# Side-chain replacements in a minibinder against a thioesterase domain

A tryptophan on a helix stood out at one end of the target site, which continued across β-strands rich in phenylalanine and isoleucine. The target was a thioesterase domain-containing protein from *Halioxenophilus aromaticivorans*, and the binder had 74 residues. All structures and binding effects here were predicted by a model, and experiments might show otherwise.

Target sequence: MVVGVVEDWFSEALNWSFQEMHLEHKLGVPTVSIECQFQSACRIGDTIDFSLTLAHLGNSSCTVHIVAQCQDRPVFDTKNILVLTELSAEALVSRPFPESYREKMKPYLEG

Starting binder: SPPPFRLRLKLLAIIISPKDLPDDNYVDFSKLQSKKIKYFDFDGPENEDGERYLIFRFVDDKGEEGDLTLIFRR

In silico complex, binder last:
Amino acid sequence: MVVGVVEDWFSEALNWSFQEMHLEHKLGVPTVSIECQFQSACRIGDTIDFSLTLAHLGNSSCTVHIVAQCQDRPVFDTKNILVLTELSAEALVSRPFPESYREKMKPYLEG
Amino acid sequence: SPPPFRLRLKLLAIIISPKDLPDDNYVDFSKLQSKKIKYFDFDGPENEDGERYLIFRFVDDKGEEGDLTLIFRR
């Protein structure tokens, strides 16, 4: 599994690891759209702060907004749309976020 | 508003393939704005030395694919 800011967020903030999601729930959260804004430079030795919020939380989808900053200077940011989907389906078959996890996601909404 | 989920990482290395950006100790992300980004995420598990990889896959204006890989540690 790719270790990422999104995966860390699911595991640490939502208590919903990708392993559990895939094996126990038979679900995944593929990215269906990516937008990037590129702003400035960084160098080897820099400390980069990644922050994740939600720009949108839908029934079966969410838009994660990740900002990378070096000492409060933005380097890049992304908005990734994720859709909760069934792993067994031939095409994307969306599923609503379980209510318990949706409640944990809500505090991250930008607002 | 809610506090964001935060992750702080130290940049250890920059790998560019094929090489079409200046300096191997420096990356100016503003120069990527004109490229079509195909993929963005941390790729692979944290290795035995605690390193994490962030890979941007892009297509340049000639249609050739490239990678910008950043290697981080907590």

The binder's first strand formed backbone hydrogen bonds along the target from Gly45 to Leu52. Each step replaced binder residues in the incumbent, the best design so far, and was compared with it.

## 1. Val27Leu and Ser30Ile

Val27Leu with Ser30Ile was predicted to be tolerated, and the starting design remained the incumbent. Position 27 kept its backbone hydrogen bond to target Cys42, which needs no particular side chain. Ile30 settled against target Gln39 without evident benefit.

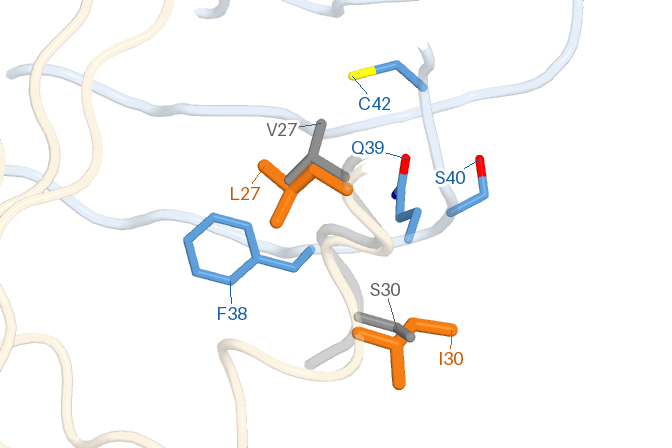
Val27Leu and Ser30Ile near target Phe38, Gln39, Ser40 and Cys42, with old side chains gray, new ones orange and target residues blue. These views use one predicted model apiece and draw its polar contacts as dashes; some don't hold up in repeat predictions, and the text doesn't count them.

## 2. Leu12Ile and Phe29Leu

With Leu12Ile and Phe29Leu, predicted affinity increased, and both were carried forward. In the binder's helix, Leu29 kept the phenylalanine's contacts with target Phe38, Val75 and Ser40 but lost Cys42 and Phe76. Position 12 still only grazed target Ile44. Binder Phe40 gained target Cys36, so the smaller residue may have let nearby side chains settle, although neither replacement was tested alone.

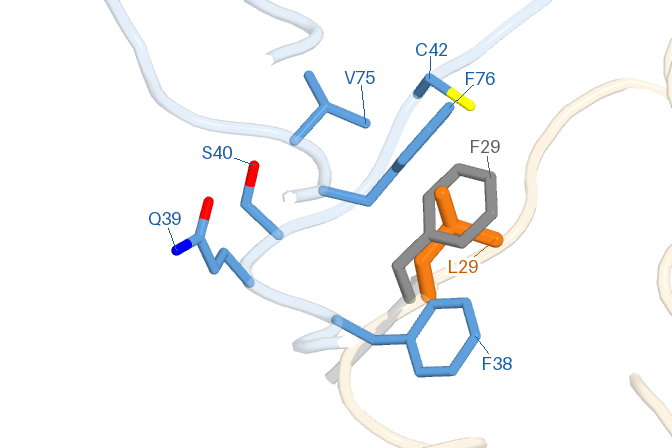
Phe29Leu beside target Phe38, Cys42, Val75 and Phe76.

## 3. Pro3Phe and Asp41Ile

Pro3Phe and Asp41Ile left computed binding about level and were not retained. Phe3, in the N-terminal loop, kept target Tyr108 but lost Pro107. Ile41 rested on target Met1 while binder Leu54 left it, suggesting an even exchange.

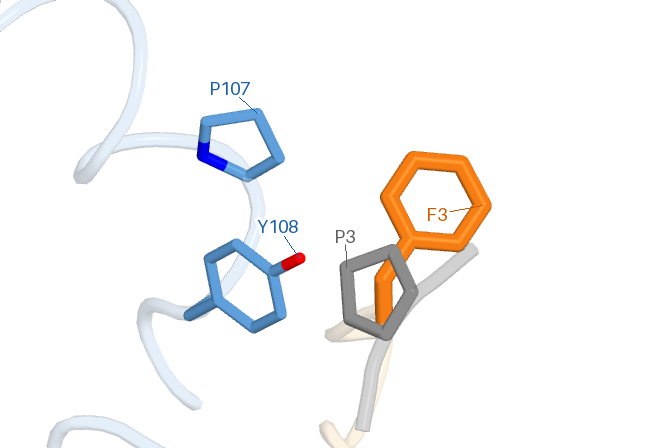
Pro3Phe near target Pro107 and Tyr108.

## 4. Ala13Ile, Asn25Trp and Leu32Asp

The modelled interaction got weaker with Ala13Ile, Asn25Trp and Leu32Asp, which were discarded. Trp25 lost the backbone hydrogen bond to target Ile44, and Asp32 gave up the leucine's packing on target Phe38, a nonpolar ring ill suited to a carboxylate. Either loss could have mattered, while position 13 stayed marginal.

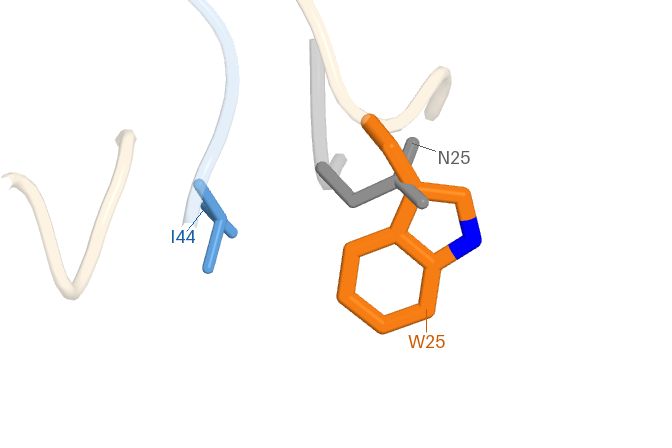
Asn25Trp beside target Ile44.

## 5. Lys10Glu and Asp43Asn

Predicted affinity held steady after Lys10Glu and Asp43Asn, so the incumbent stood. Position 10 lay against target Gly45 with either charge, and neither residue at 43 made a lasting contact. Charge seemed unimportant at these positions.

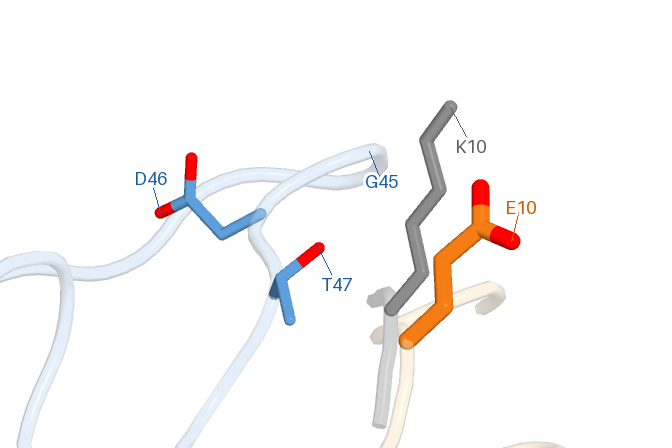
Lys10Glu near target Gly45, Asp46 and Thr47.

## 6. Pro3Tyr, Leu11Trp and Phe56Val

Pro3Tyr, Leu11Trp and Phe56Val were predicted to be severely damaging and were dropped. The model could not place this binder reliably, so its contacts were unknown. Leu11 had fitted against target Cys42, Arg43 and Ile44, and Phe56 against Phe38 and Phe76. Crowding the first site or underfilling the second was a plausible cause.

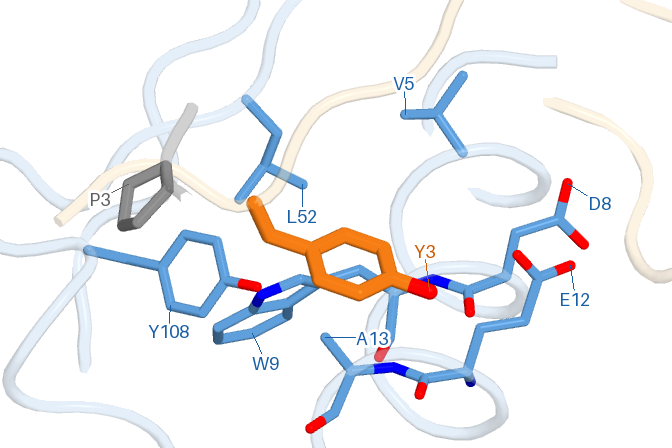
Pro3Tyr, with the variant laid onto the earlier design's pose, shown with target Trp9, Leu52 and Tyr108.

## 7. Pro4Ala and Tyr26Val

Pro4Ala with Tyr26Val was expected neither to help nor to hurt, and the incumbent was unchanged. Ala4 loosened the contact with target Ser51, while Val26 kept target Arg43 but lost Ala41. The lost packing appeared dispensable.

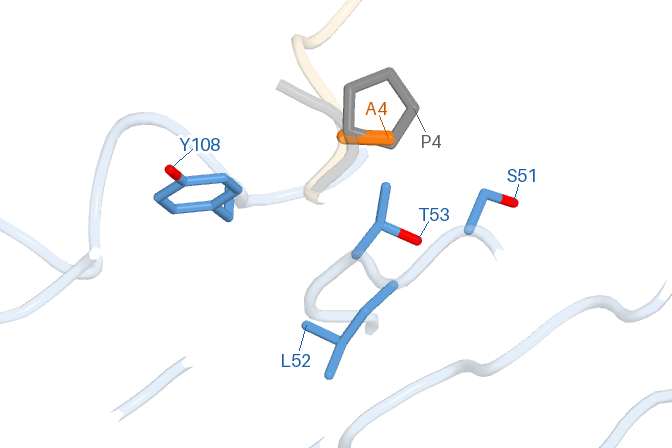
Pro4Ala near target Ser51, Leu52, Thr53 and Tyr108.

## 8. Ile37Val and Phe72Tyr

Computed binding went down with Ile37Val and Phe72Tyr, and neither was kept. Val37 still met target Phe38, but Tyr72 no longer held the phenylalanine's place against target Ile48 and Phe50. Its hydroxyl may have been a poor match for that nonpolar patch.

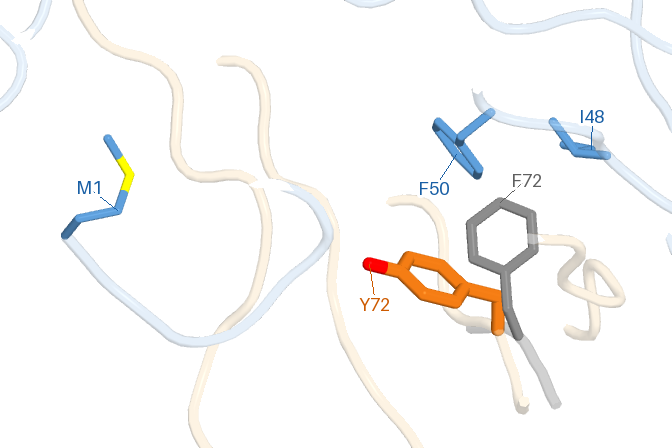
Phe72Tyr near target Ile48 and Phe50.

## 9. Phe5Leu and Leu54Val

Phe5Leu and Leu54Val were predicted to be advantageous and entered the incumbent. Phe5 had lain across target Asp8, Trp9, Glu12 and Tyr108; Leu5 instead packed against Leu52, preserving the backbone bond to it. Position 54 shifted from target Met1, Val2 and Phe76 to Phe50. Better nonpolar fit on the target strand may have outweighed the lost salt bridge between binder Arg52 and target Asp8.

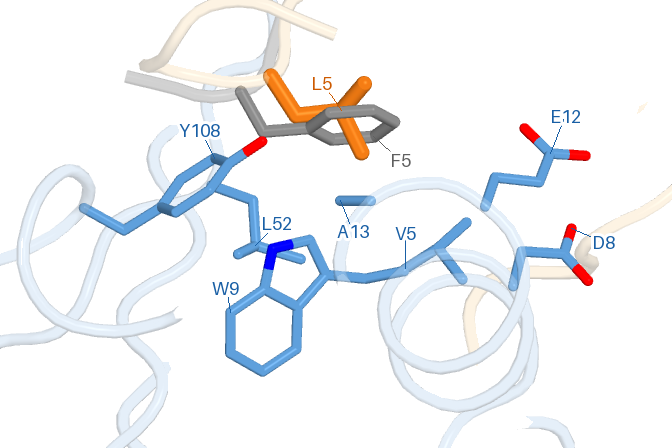
Phe5Leu among target Asp8, Trp9, Glu12, Leu52 and Tyr108.

## 10. Val27Ile and Phe40Tyr

Predicted affinity decreased with Val27Ile and Phe40Tyr, which were set aside. Ile27 preserved the backbone bond to target Cys42. On the binder's third strand, Tyr40 kept target Thr78 but traded Val3 and Phe76 for Met1 and Ile34, perhaps because the hydroxyl displaced the ring.

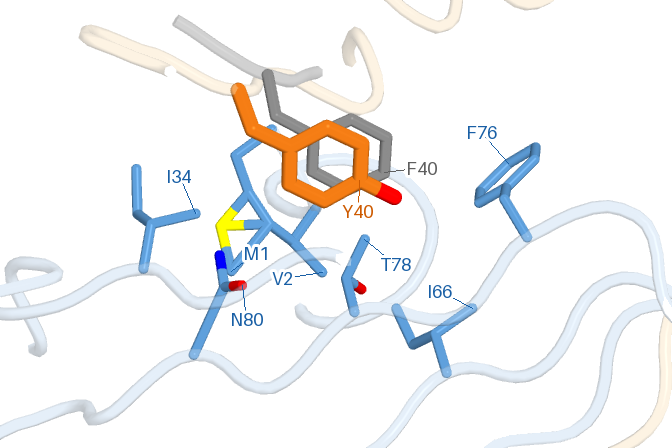
Phe40Tyr among target Met1, Ile34, Phe76 and Thr78.

## 11. Ser30Gly and Phe40Val

Ser30Gly with Phe40Val made the modelled interaction much weaker, and the incumbent stayed. Val40 reached only target Ile34, abandoning Val3, Phe76 and Thr78, and was probably too short. Position 30 remained peripheral, though glycine could also have destabilized the binder's helix.

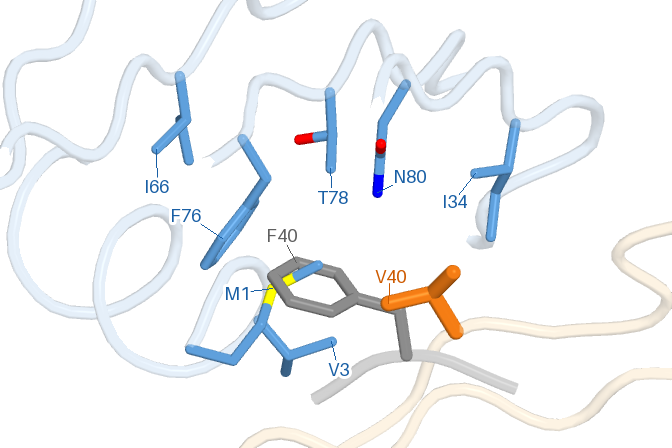
Phe40Val among target Val3, Ile34, Phe76 and Thr78.

## 12. Pro3Leu, Tyr39Ser and Asp43Ser

Computed binding went up with Pro3Leu, Tyr39Ser and Asp43Ser, giving a new incumbent. Their own contacts did not explain this: Leu3 merely brushed target Tyr108, Ser39 Ile34, and Ser43 Gly4 and Val5. The benefit may have been indirect, since binder Phe40 gained target Ile34 and binder Val54 gained target Phe76.

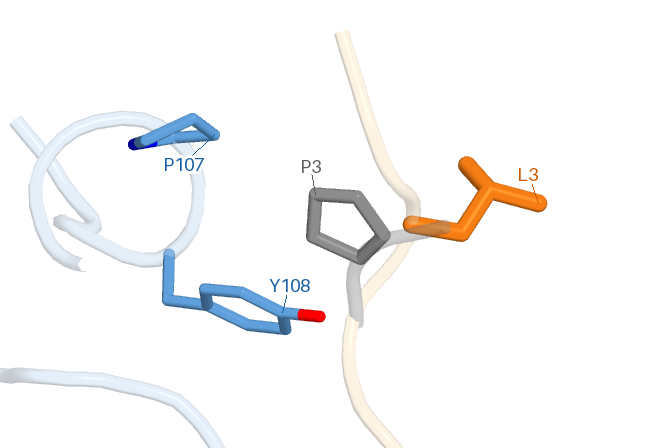
Pro3Leu near target Pro107 and Tyr108.

## 13. Val27Met and Phe42Trp

Val27Met and Phe42Trp were expected to hurt considerably and were rejected. Met27 kept its backbone bond. Trp42 still packed against target Val5, Phe50 and Ile66 but lost the backbone bond to Gly4, and binder Leu7 left target Phe50. The larger ring may have pushed its neighbours out of place.

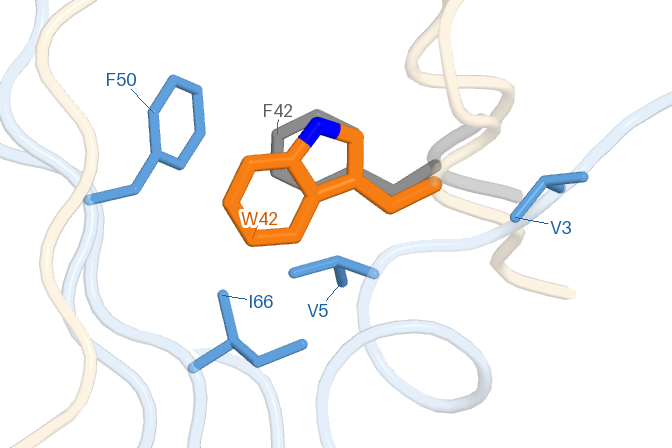
Phe42Trp among target Val3, Val5, Phe50 and Ile66.

## 14. Pro2Leu and Leu11Phe

Pro2Leu with Leu11Phe was predicted to be damaging and was not adopted. Position 2 moved from target Pro107 to Tyr108. Phe11 reproduced the leucine's contacts from target Cys42 to Asp46, yet binder Leu7 lost target Phe50 and binder Phe40 lost target Ile34. Extra bulk may have shifted the fit, but the cause was unclear.

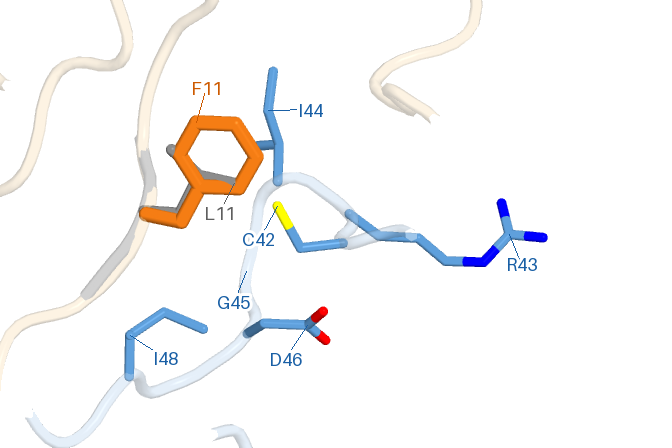
Leu11Phe beside target Cys42, Arg43, Ile44, Gly45 and Asp46.

## 15. Lys10Phe, Phe40Ala and Gly44Pro

Predicted affinity fell sharply with Lys10Phe, Phe40Ala and Gly44Pro, leaving the incumbent in place. Ala40 retained target Ile34 but lost Val3, Ile66, Phe76 and Thr78. Phe10 moved from target Gly45 to Thr47 and Pro44 met Val3 and Gly4, apparently without compensating for the missing ring.

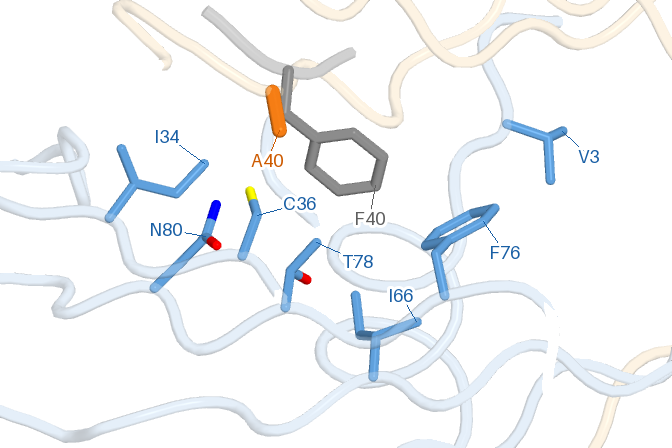
Phe40Ala among target Val3, Ile34, Ile66, Phe76 and Thr78.

## 16. Leu5Trp, Ile37Trp and Phe40Trp

Computed binding went down steeply with Leu5Trp, Ile37Trp and Phe40Trp, and none was retained. Trp5 spread over target Asp8, Trp9, Glu12, Leu52 and Tyr108, but Trp37 lost target Cys36 and Phe38, and Trp40 only skimmed Ile34. The indoles on the third strand were probably too large to seat there.

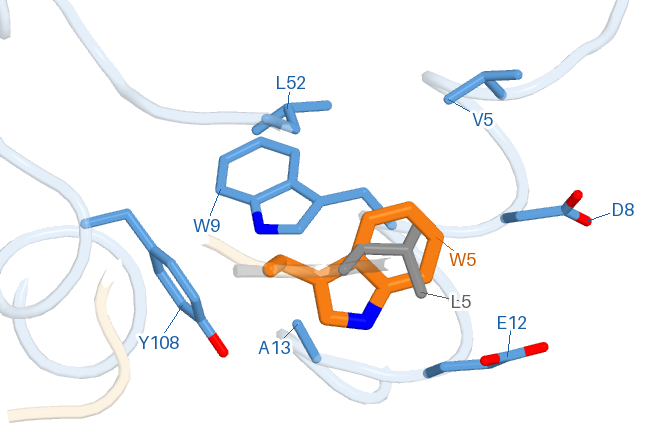
Leu5Trp among target Asp8, Trp9, Glu12, Leu52 and Tyr108.

## What the predictions favored

The best design came from step 12 and carried Pro3Leu, Phe5Leu, Leu12Ile, Phe29Leu, Tyr39Ser, Asp43Ser and Leu54Val. Its interface was confidently modelled, and its predicted binding was far better than at the start.

Final binder: SPLPLRLRLKLIAIIISPKDLPDDNYVDLSKLQSKKIKSFDFSGPENEDGERYVIFRFVDDKGEEGDLTLIFRR

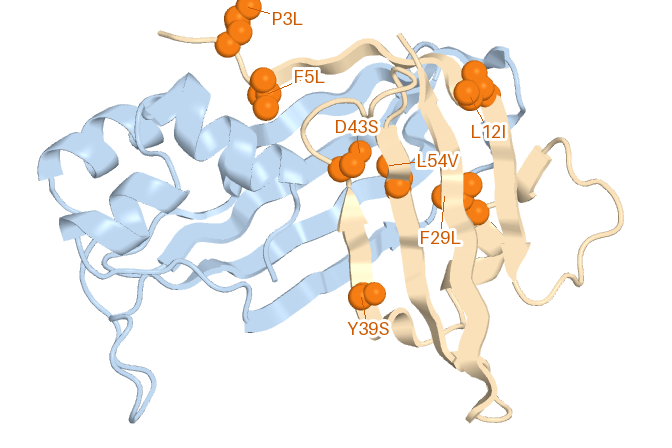
The final complex, with the target pale blue, the binder pale orange and side chains that differ from the start as orange spheres.

The predictions favored a binder that paired its backbone with the target through positions 5, 7, 9, 11, 25, 27, 29 and 42, then covered the nonpolar strands with closely fitting side chains. Phenylalanine suited binder position 40, against target Ile34, Ile66, Phe76 and Thr78; every variant with a smaller, larger or more polar residue there had weaker computed binding. Phenylalanines at 42 and 72 covered target Phe50, while Leu32, Ile37 and Phe56 surrounded target Phe38. Aliphatic residues were favored at binder positions 5, 11, 29 and 54, and positions 4, 10, 26 and 30 accepted some variation.

Because replacements always came in groups, individual preferences remained inferences. The predictions argued against aromatic bulk at 11, tryptophan at 25, 37 or 42, a charge at 32, a hydroxyl at 72, and any replacement of Phe40.